# Redesigning a minibinder against a Chloropicon thioredoxin domain-containing protein

The target was a thioredoxin domain-containing protein from Chloropicon.

Target sequence: MRAPFVFPFLGGRFGKGQGRERPAPSSRGASARQLAIALADDSRCTLLSFYSPNCKLCGRIGHQVEELVEEQESHWLNLVRLNVEDEIWTPEVSYYSISYVPCLLLLDRKNRARAKSGVPKSQKVVEESLHDMLVEGRKRFGRKRASG

Starting binder sequence: NEELEKLIDETRATAKKIFKQIAERILKLEAEGKLTEEESAKIVAKFTFHAIKMFEGLNEVKELMNQ

In silico complex, binder last:
Amino acid sequence: MRAPFVFPFLGGRFGKGQGRERPAPSSRGASARQLAIALADDSRCTLLSFYSPNCKLCGRIGHQVEELVEEQESHWLNLVRLNVEDEIWTPEVSYYSISYVPCLLLLDRKNRARAKSGVPKSQKVVEESLHDMLVEGRKRFGRKRASG
Amino acid sequence: NEELEKLIDETRATAKKIFKQIAERILKLEAEGKLTEEESAKIVAKFTFHAIKMFEGLNEVKELMNQ
Repeated sequence: MRAPFVFPFLGGRFGKGQGRERPAPSSRGASARQLAIALADDSRCTLLSFYSPNCKLCGRIGHQVEELVEEQESHWLNLVRLNVEDEIWTPEVSYYSISYVPCLLLLDRKNRARAKSGVPKSQKVVEESLHDMLVEGRKRFGRKRASG
Repeated sequence: NEELEKLIDETRATAKKIFKQIAERILKLEAEGKLTEEESAKIVAKFTFHAIKMFEGLNEVKELMNQ
């Protein structure tokens, strides 16, 4: 009867998506909540999405990632958006060696980094990387096992 | 070395539970107006980064045990 551990995810959902809106920039608080929810969750993997507000490709890719995860992948995957321009995330940027944006990093359920998207030479390359990471990640790490 | 692997798994579960409690209490203080969003984000981010390092440390020890 204990209340479940719940952090509200406040991503770019404003009731519903409208066309190809660019994702709203994540606030520092929203990203901190996303990361805390993901790290506290032992049943799902985590996709870290590193972006910059000054990166136009990041805007489009971020929207695609958010929609795809919310609609198709949320049963196995938490999404965390981290603004590399925000110094609060400098430790993570350094720790994971993030040297380009957009950059997607897949952590398994034990929070180990298992896949990282390559240099974003074009939107198509990033979209293909995202697709491949999700397909392979779901196969290898996506099935949770009930404890009881 | 089955008992040491069990200890590592239990330690990870305990650490996640403690981290969850800390994060919940900080976010509750924010919701009550006792911390600003900026303050709570900074505090949660600090705990989060240390948690990331701790979990990776546990993963590394478990790998050593499998050699």

All structures and effects on binding were computational predictions, not measurements.

## Trial 1: Glu30→Ser and Ile52→Val

In the starting binder, the first baseline, Glu30 formed a salt bridge with target Arg33, and Ile52 rested against target Leu39 and Tyr95. The takeaway for these replacements was that predicted binding deteriorated.

Ser30 made no lasting contact, Val52 kept only Tyr95, and binder Asn59 lost its hydrogen bonds to the target. Losing either the charge pair or the hydrophobic reach could have been responsible.

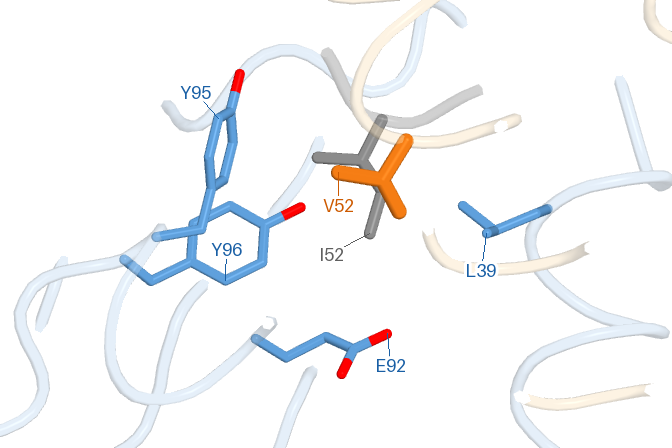
Ile52→Val, with the old side chain in gray, the new in orange, and target Leu39, Glu92, Tyr95 and Tyr96 in blue. The close-ups each come from a single predicted structure, whose polar contacts are dashed; only those that persist from model to model count as bonds in the text.

## Trial 2: Glu24→Gln and Glu56→Lys

Binder Glu24 had no stable target partner, while Glu56 grazed target Tyr95 and Arg112. The computed effect of replacing them was neutral, and the baseline stayed.

Gln24 remained unengaged and Lys56 leaned on Tyr95. Tolerance of a charge reversal suggested that position 56 contributed little.

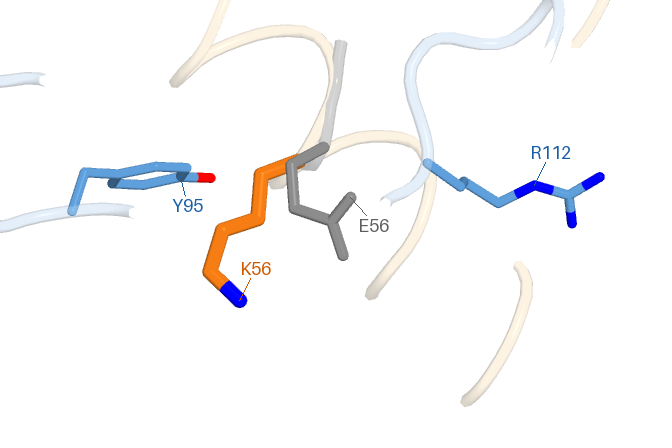
Glu56→Lys beside target Tyr95 and Arg112.

## Trial 3: Lys20→Arg and Ala23→Gly

Binder Lys20 lay against target Ala40, and Ala23 brushed target Ala36. These replacements, when placed in the baseline, left predicted binding where it was and were not kept.

Arg20 added a hydrogen bond to the Ala40 backbone, but Gly23 lost contact, and binder Phe19 parted from target Leu39. Gains and losses may have cancelled, or each may have been minor.

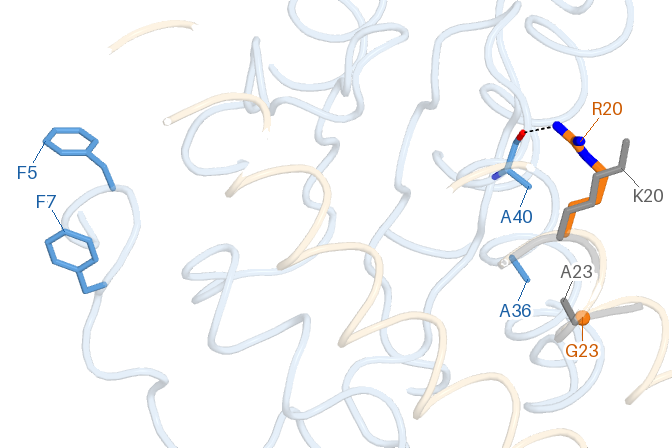
Lys20→Arg and Ala23→Gly with target Phe5, Phe7, Ala36 and Ala40.

## Trial 4: Glu24→Lys and Phe49→Tyr

Binder Glu24 was unengaged, whereas Phe49 nestled against target Pro91, Glu92 and Tyr95. The prediction marked this pair as probably giving a worse binder.

Lys24 found no partner, Tyr49 lost Tyr95, and binder Asn59 again lost its hydrogen bonds. The added hydroxyl may have suited this site poorly, outweighing new contacts elsewhere.

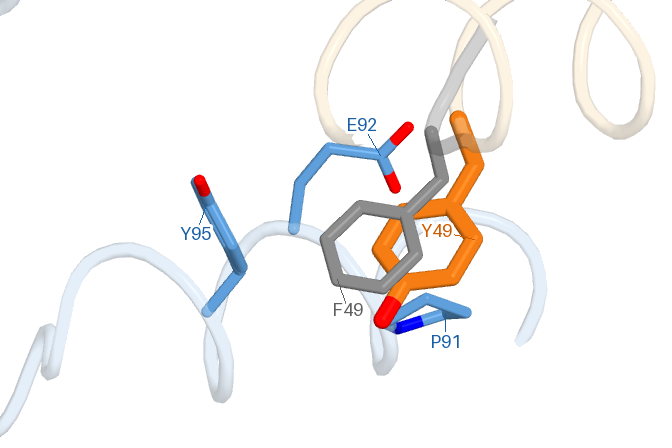
Phe49→Tyr beside target Pro91, Glu92 and Tyr95.

## Trial 5: Arg12→Tyr and Lys20→Arg

On the binder's first helix, Arg12 pressed against the similarly charged target Lys110, and Lys20 touched target Ala40. With both replacements in place, the binder was predicted to outbind the baseline, and it became the new one.

Tyr12 stayed against Lys110 and hydrogen-bonded to its backbone and to target Asn111, while Arg20 bonded to the Ala40 backbone. Tyrosine plausibly exchanged repulsion for polar contacts, although its contribution was not isolated from arginine's.

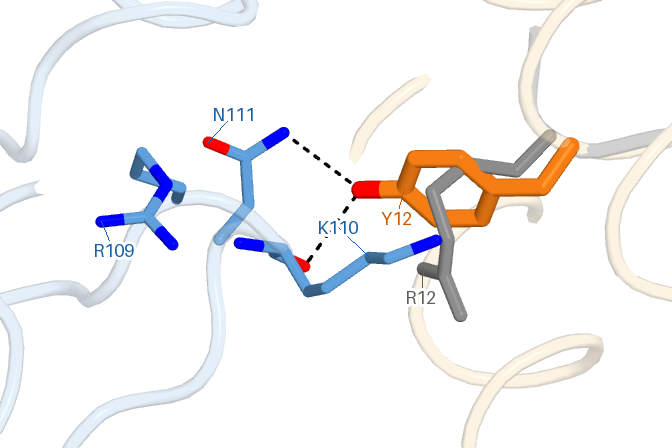
Arg12→Tyr beside target Arg109, Lys110 and Asn111.

## Trial 6: Arg20→Phe and Thr48→Val

Binder Arg20 hydrogen-bonded to target Ala40, and Thr48, on the second helix, met target Leu35. Carrying these replacements, the binder was impaired in modelled binding relative to the baseline.

Phe20 still touched Ala40 but could not donate the hydrogen bond, a possible cause of the decline. Val48 reached target Ala36 as well as Leu35, though losing its hydroxyl may also have mattered.

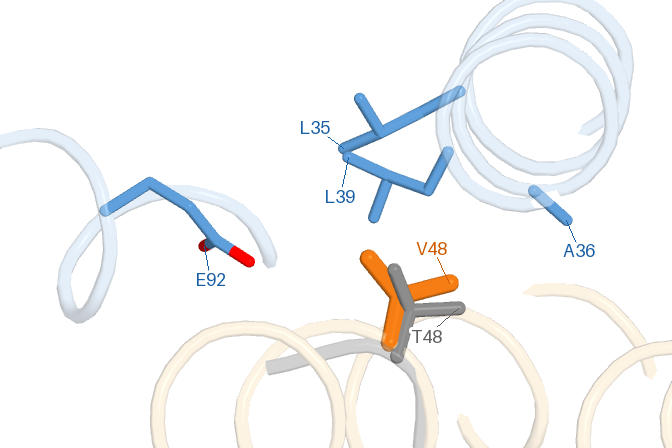
Thr48→Val near target Leu35, Ala36, Leu39 and Glu92, with the old binder overlaid on the new pose.

## Trial 7: Glu30→Arg and Phe55→Ile

Binder Glu30 now only skimmed target Arg33, and Phe55 lightly touched target Leu39 and Asn111. The takeaway here was that predicted binding deteriorated sharply.

Arg30 put a positive charge beside Arg33, and Ile55 merely grazed target Lys110 and Asn111. Binder Tyr12 also lost its bond to Asn111. Repulsion and removal of the aromatic ring may both have unsettled the interface.

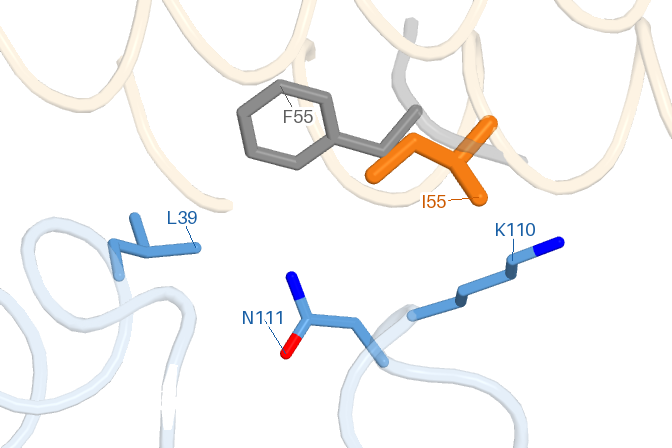
Phe55→Ile beside target Leu39, Lys110 and Asn111.

## Trial 8: Ile52→Lys and Phe55→Tyr

Binder Ile52 bridged target Leu39 and Tyr95, with Phe55 at the fringe of Leu39 and target Asn111. The computed effect of these replacements was strongly detrimental.

Lys52 left Leu39 and lay along target Tyr95 and Tyr96. Tyr55 settled on Leu39, but binder Phe19 lost it. Placing a charge in this hydrophobic patch was probably costly, since buried lysine must shed water.

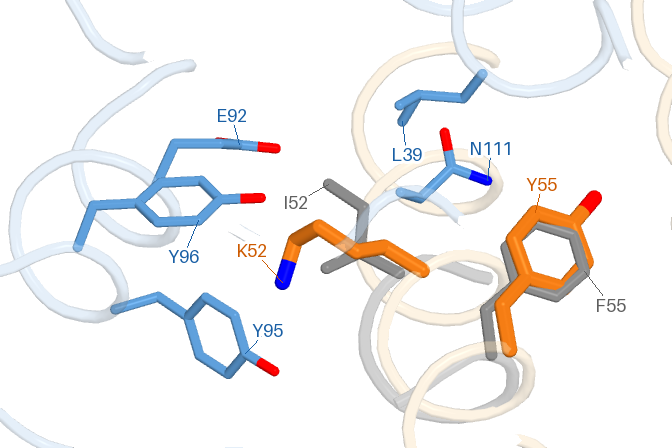
Ile52→Lys and Phe55→Tyr with target Leu39, Tyr95, Tyr96 and Asn111.

## Trial 9: Tyr12→Leu and Arg20→Lys

Binder Tyr12 hydrogen-bonded to target Lys110 and Asn111, as Arg20 did to target Ala40. Placed in the baseline, the replacements shifted predicted binding unfavorably.

Leu12 had no persistent contact, and Lys20 touched Ala40 without a hydrogen bond. Since leucine is also uncharged, the earlier gain probably involved polar contacts as well as relief from repulsion.

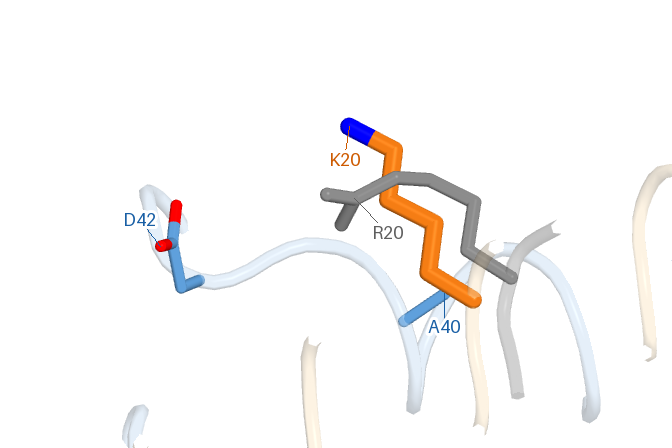
Arg20→Lys beside target Ala40 and Asp42.

## Trial 10: Thr48→Phe and Lys53→Val

Binder Thr48 sat against target Leu35, and Lys53 just reached target Tyr95. The modelled verdict on this pair was probably a much worse binder.

Phe48 spread across target Leu35, Leu39 and Glu92, while Val53 lost contact. Binder Tyr12 and Lys16 gave up hydrogen bonds to target Asn111 and Arg109, respectively, suggesting that the bulky ring disturbed the fit elsewhere.

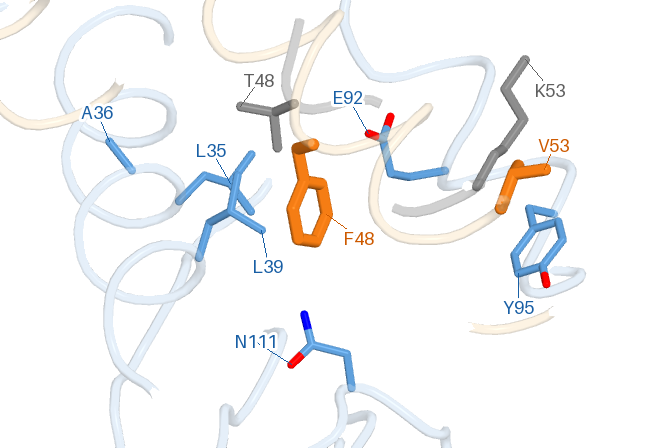
Thr48→Phe and Lys53→Val with target Leu35, Leu39, Glu92 and Tyr95.

## Trial 11: Lys42→Glu and Asn59→Ala

Binder Lys42 sat near the positive target Arg28, while Asn59 hydrogen-bonded to the target's Lys110 backbone and touched its Arg112. With these replacements, the binder was expected to underperform the baseline.

Glu42 gained a salt bridge with Arg28 and contact with target Ile88, but Ala59 only brushed Arg112. A looser hold on that loop may have outweighed the new bridge, though the contacts did not settle the cause.

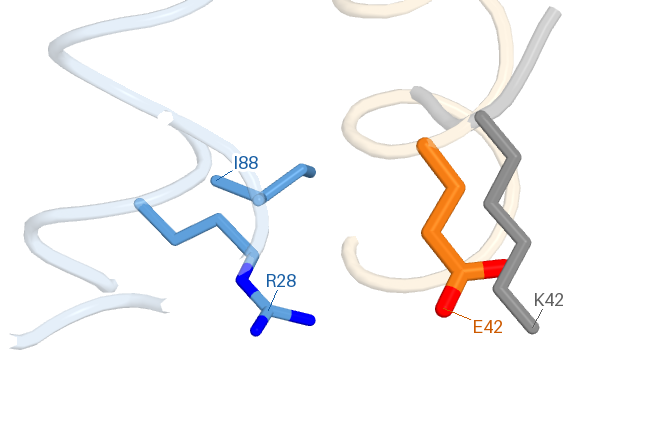
Lys42→Glu beside target Arg28 and Ile88.

## Trial 12: Val44→Leu and Thr48→Ser

Binder Val44 and Thr48 faced a target helix at Ala32 and Leu35, respectively. Carrying both replacements, the binder was improved in predicted binding and became the baseline.

Leu44 and Ser48 kept the same partners, so the contacts offered no clear explanation. A larger side chain at 44 and a smaller one at 48 may have seated the helices more comfortably.

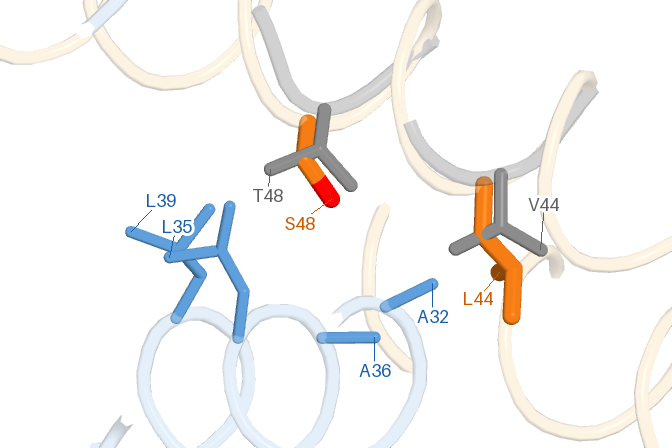
Val44→Leu and Thr48→Ser with target Ala32, Leu35, Ala36 and Leu39.

## Trial 13: Glu30→Asp and Asn59→Val

Binder Glu30 grazed target Arg33, and Asn59 held target Lys110 and Arg112. The takeaway for this pair was that computed binding held steady, so neither replacement was adopted.

Asp30 formed a salt bridge with Arg33 and a backbone hydrogen bond with target Arg20. Val59 lost the bond to Lys110, perhaps offset by these gains and by new contacts from binder Glu56 and Glu63.

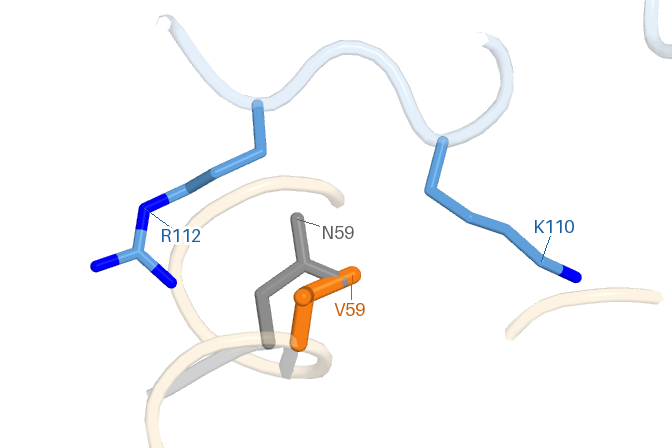
Asn59→Val near target Lys110 and Arg112, with the old binder overlaid on the new pose.

## Trial 14: Arg20→Trp and Ser48→Trp

Binder Arg20 bonded to target Ala40 and now also paired with target Asp42, while Ser48 met target Leu35. The predicted effect of the tryptophans was severely detrimental.

Trp20 touched Ala40 without either polar interaction. Trp48 reached target Leu35, Leu39, Glu92 and Tyr96, but binder Ile52 lost target Leu39 and Tyr95. The large ring apparently made its contacts at a neighbor's expense.

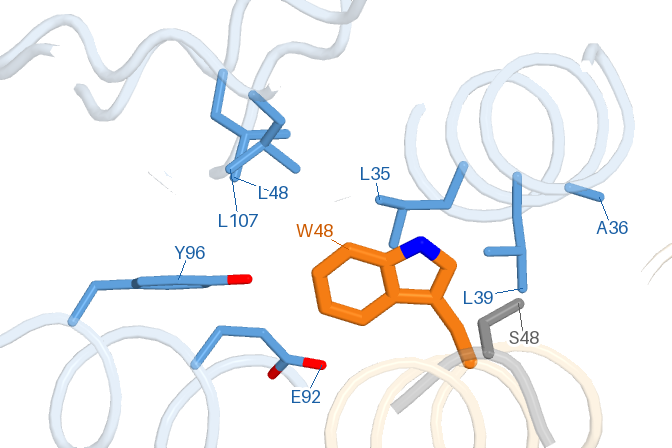
Ser48→Trp among target Leu35, Leu39, Glu92 and Tyr96.

## Trial 15: Ala45→Glu and Glu56→Gly

Binder Ala45 rested on target Ile88 and Trp89, while Glu56 skimmed target Tyr95 and the loop around target Arg112. In the baseline, these replacements left modelled binding about where it was, and they were set aside.

Glu45 kept its partners and added the negative target Glu92, so extra packing may have balanced repulsion. Gly56 retained only slight contact with Tyr95.

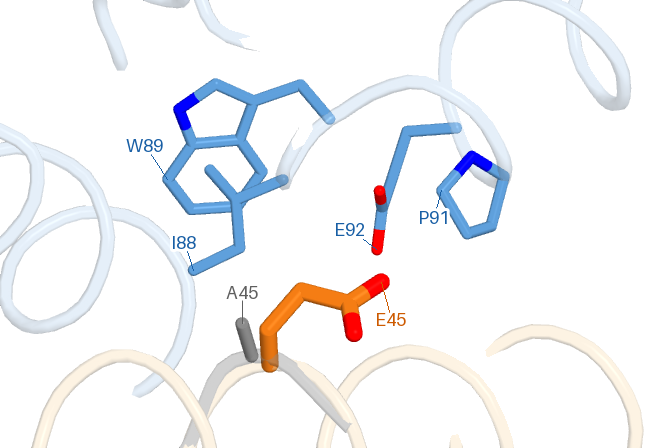
Ala45→Glu beside target Ile88, Trp89, Pro91 and Glu92.

## Trial 16: Glu30→Phe and Ser48→Lys

Binder Glu30 lightly touched target Arg33, and Ser48 adjoined target Leu35. The computational call on this pair was probably a far worse binder.

The complex could not be modelled reliably, leaving the new contacts unknown. A long, charged side chain at 48 would plausibly fit poorly, but Phe30 could have contributed too.

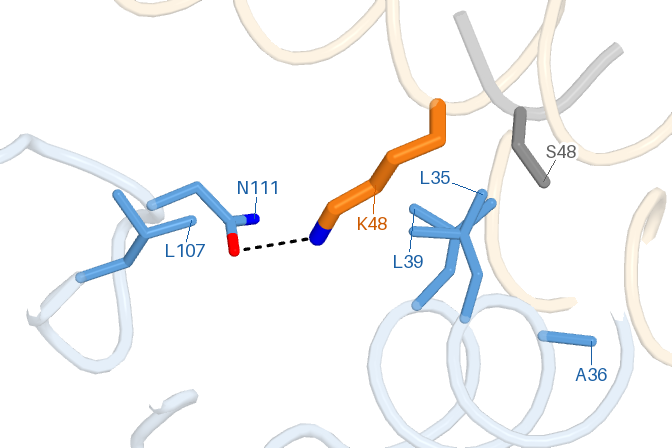
Ser48→Lys with target Leu35, Ala36, Leu39, Leu107 and Asn111.

## Trial 17: Phe19→Asn and Leu27→Thr

Binder Phe19 covered target Ala36, Leu39 and Ala40, and Leu27 lay along target Arg33. With these replacements in place, the binder was predicted to fall short of the baseline.

Thr27 kept Arg33, but Asn19 scarcely reached Ala40. The small polar side chain probably could not replace the ring's hydrophobic coverage.

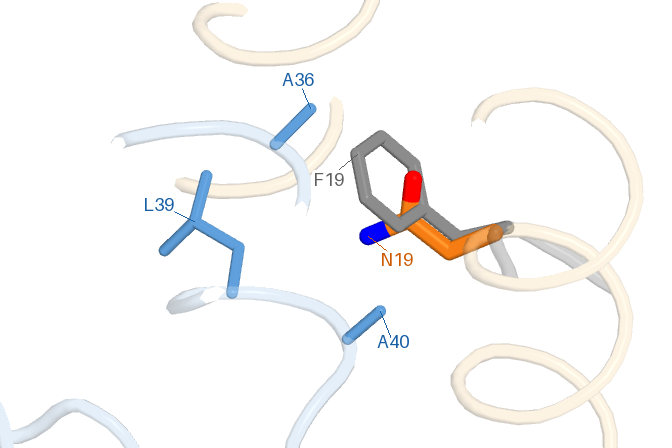
Phe19→Asn beside target Ala36, Leu39 and Ala40.

## The final design and what the target favors

The best design came from trial 12 and carried Arg12→Tyr, Lys20→Arg, Val44→Leu and Thr48→Ser. It was predicted to bind better than the start, with a confidently modelled interface.

Final binder sequence: NEELEKLIDETYATAKKIFRQIAERILKLEAEGKLTEEESAKILAKFSFHAIKMFEGLNEVKELMNQ

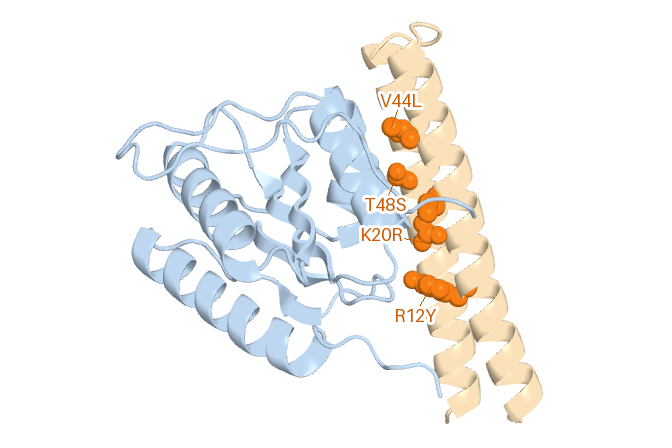
The final complex, with the target pale blue, the binder pale orange and the changed side chains as orange spheres.

Because replacements came in pairs, preferences at single positions remained inferences. The predictions favored a hydrophobic center of binder Phe19, Phe49 and Ile52 over the target surface around Leu39 and Tyr95, together with leucine at 44 and a small serine at 48. Beside this center, they favored hydrogen-bonding side chains: binder Tyr12 for target Lys110 and Asn111, and binder Arg20 for target Ala40 and Asp42. Binder positions 45 and 56 tolerated change, and position 30 fared best when acidic, facing target Arg33.

The predictions disfavored designs with bulk or charge at binder position 48, an aromatic ring at 20, a shorter or charged side chain at 52, or added polarity at 19 or 49. Extra contacts were not enough when the existing fit suffered.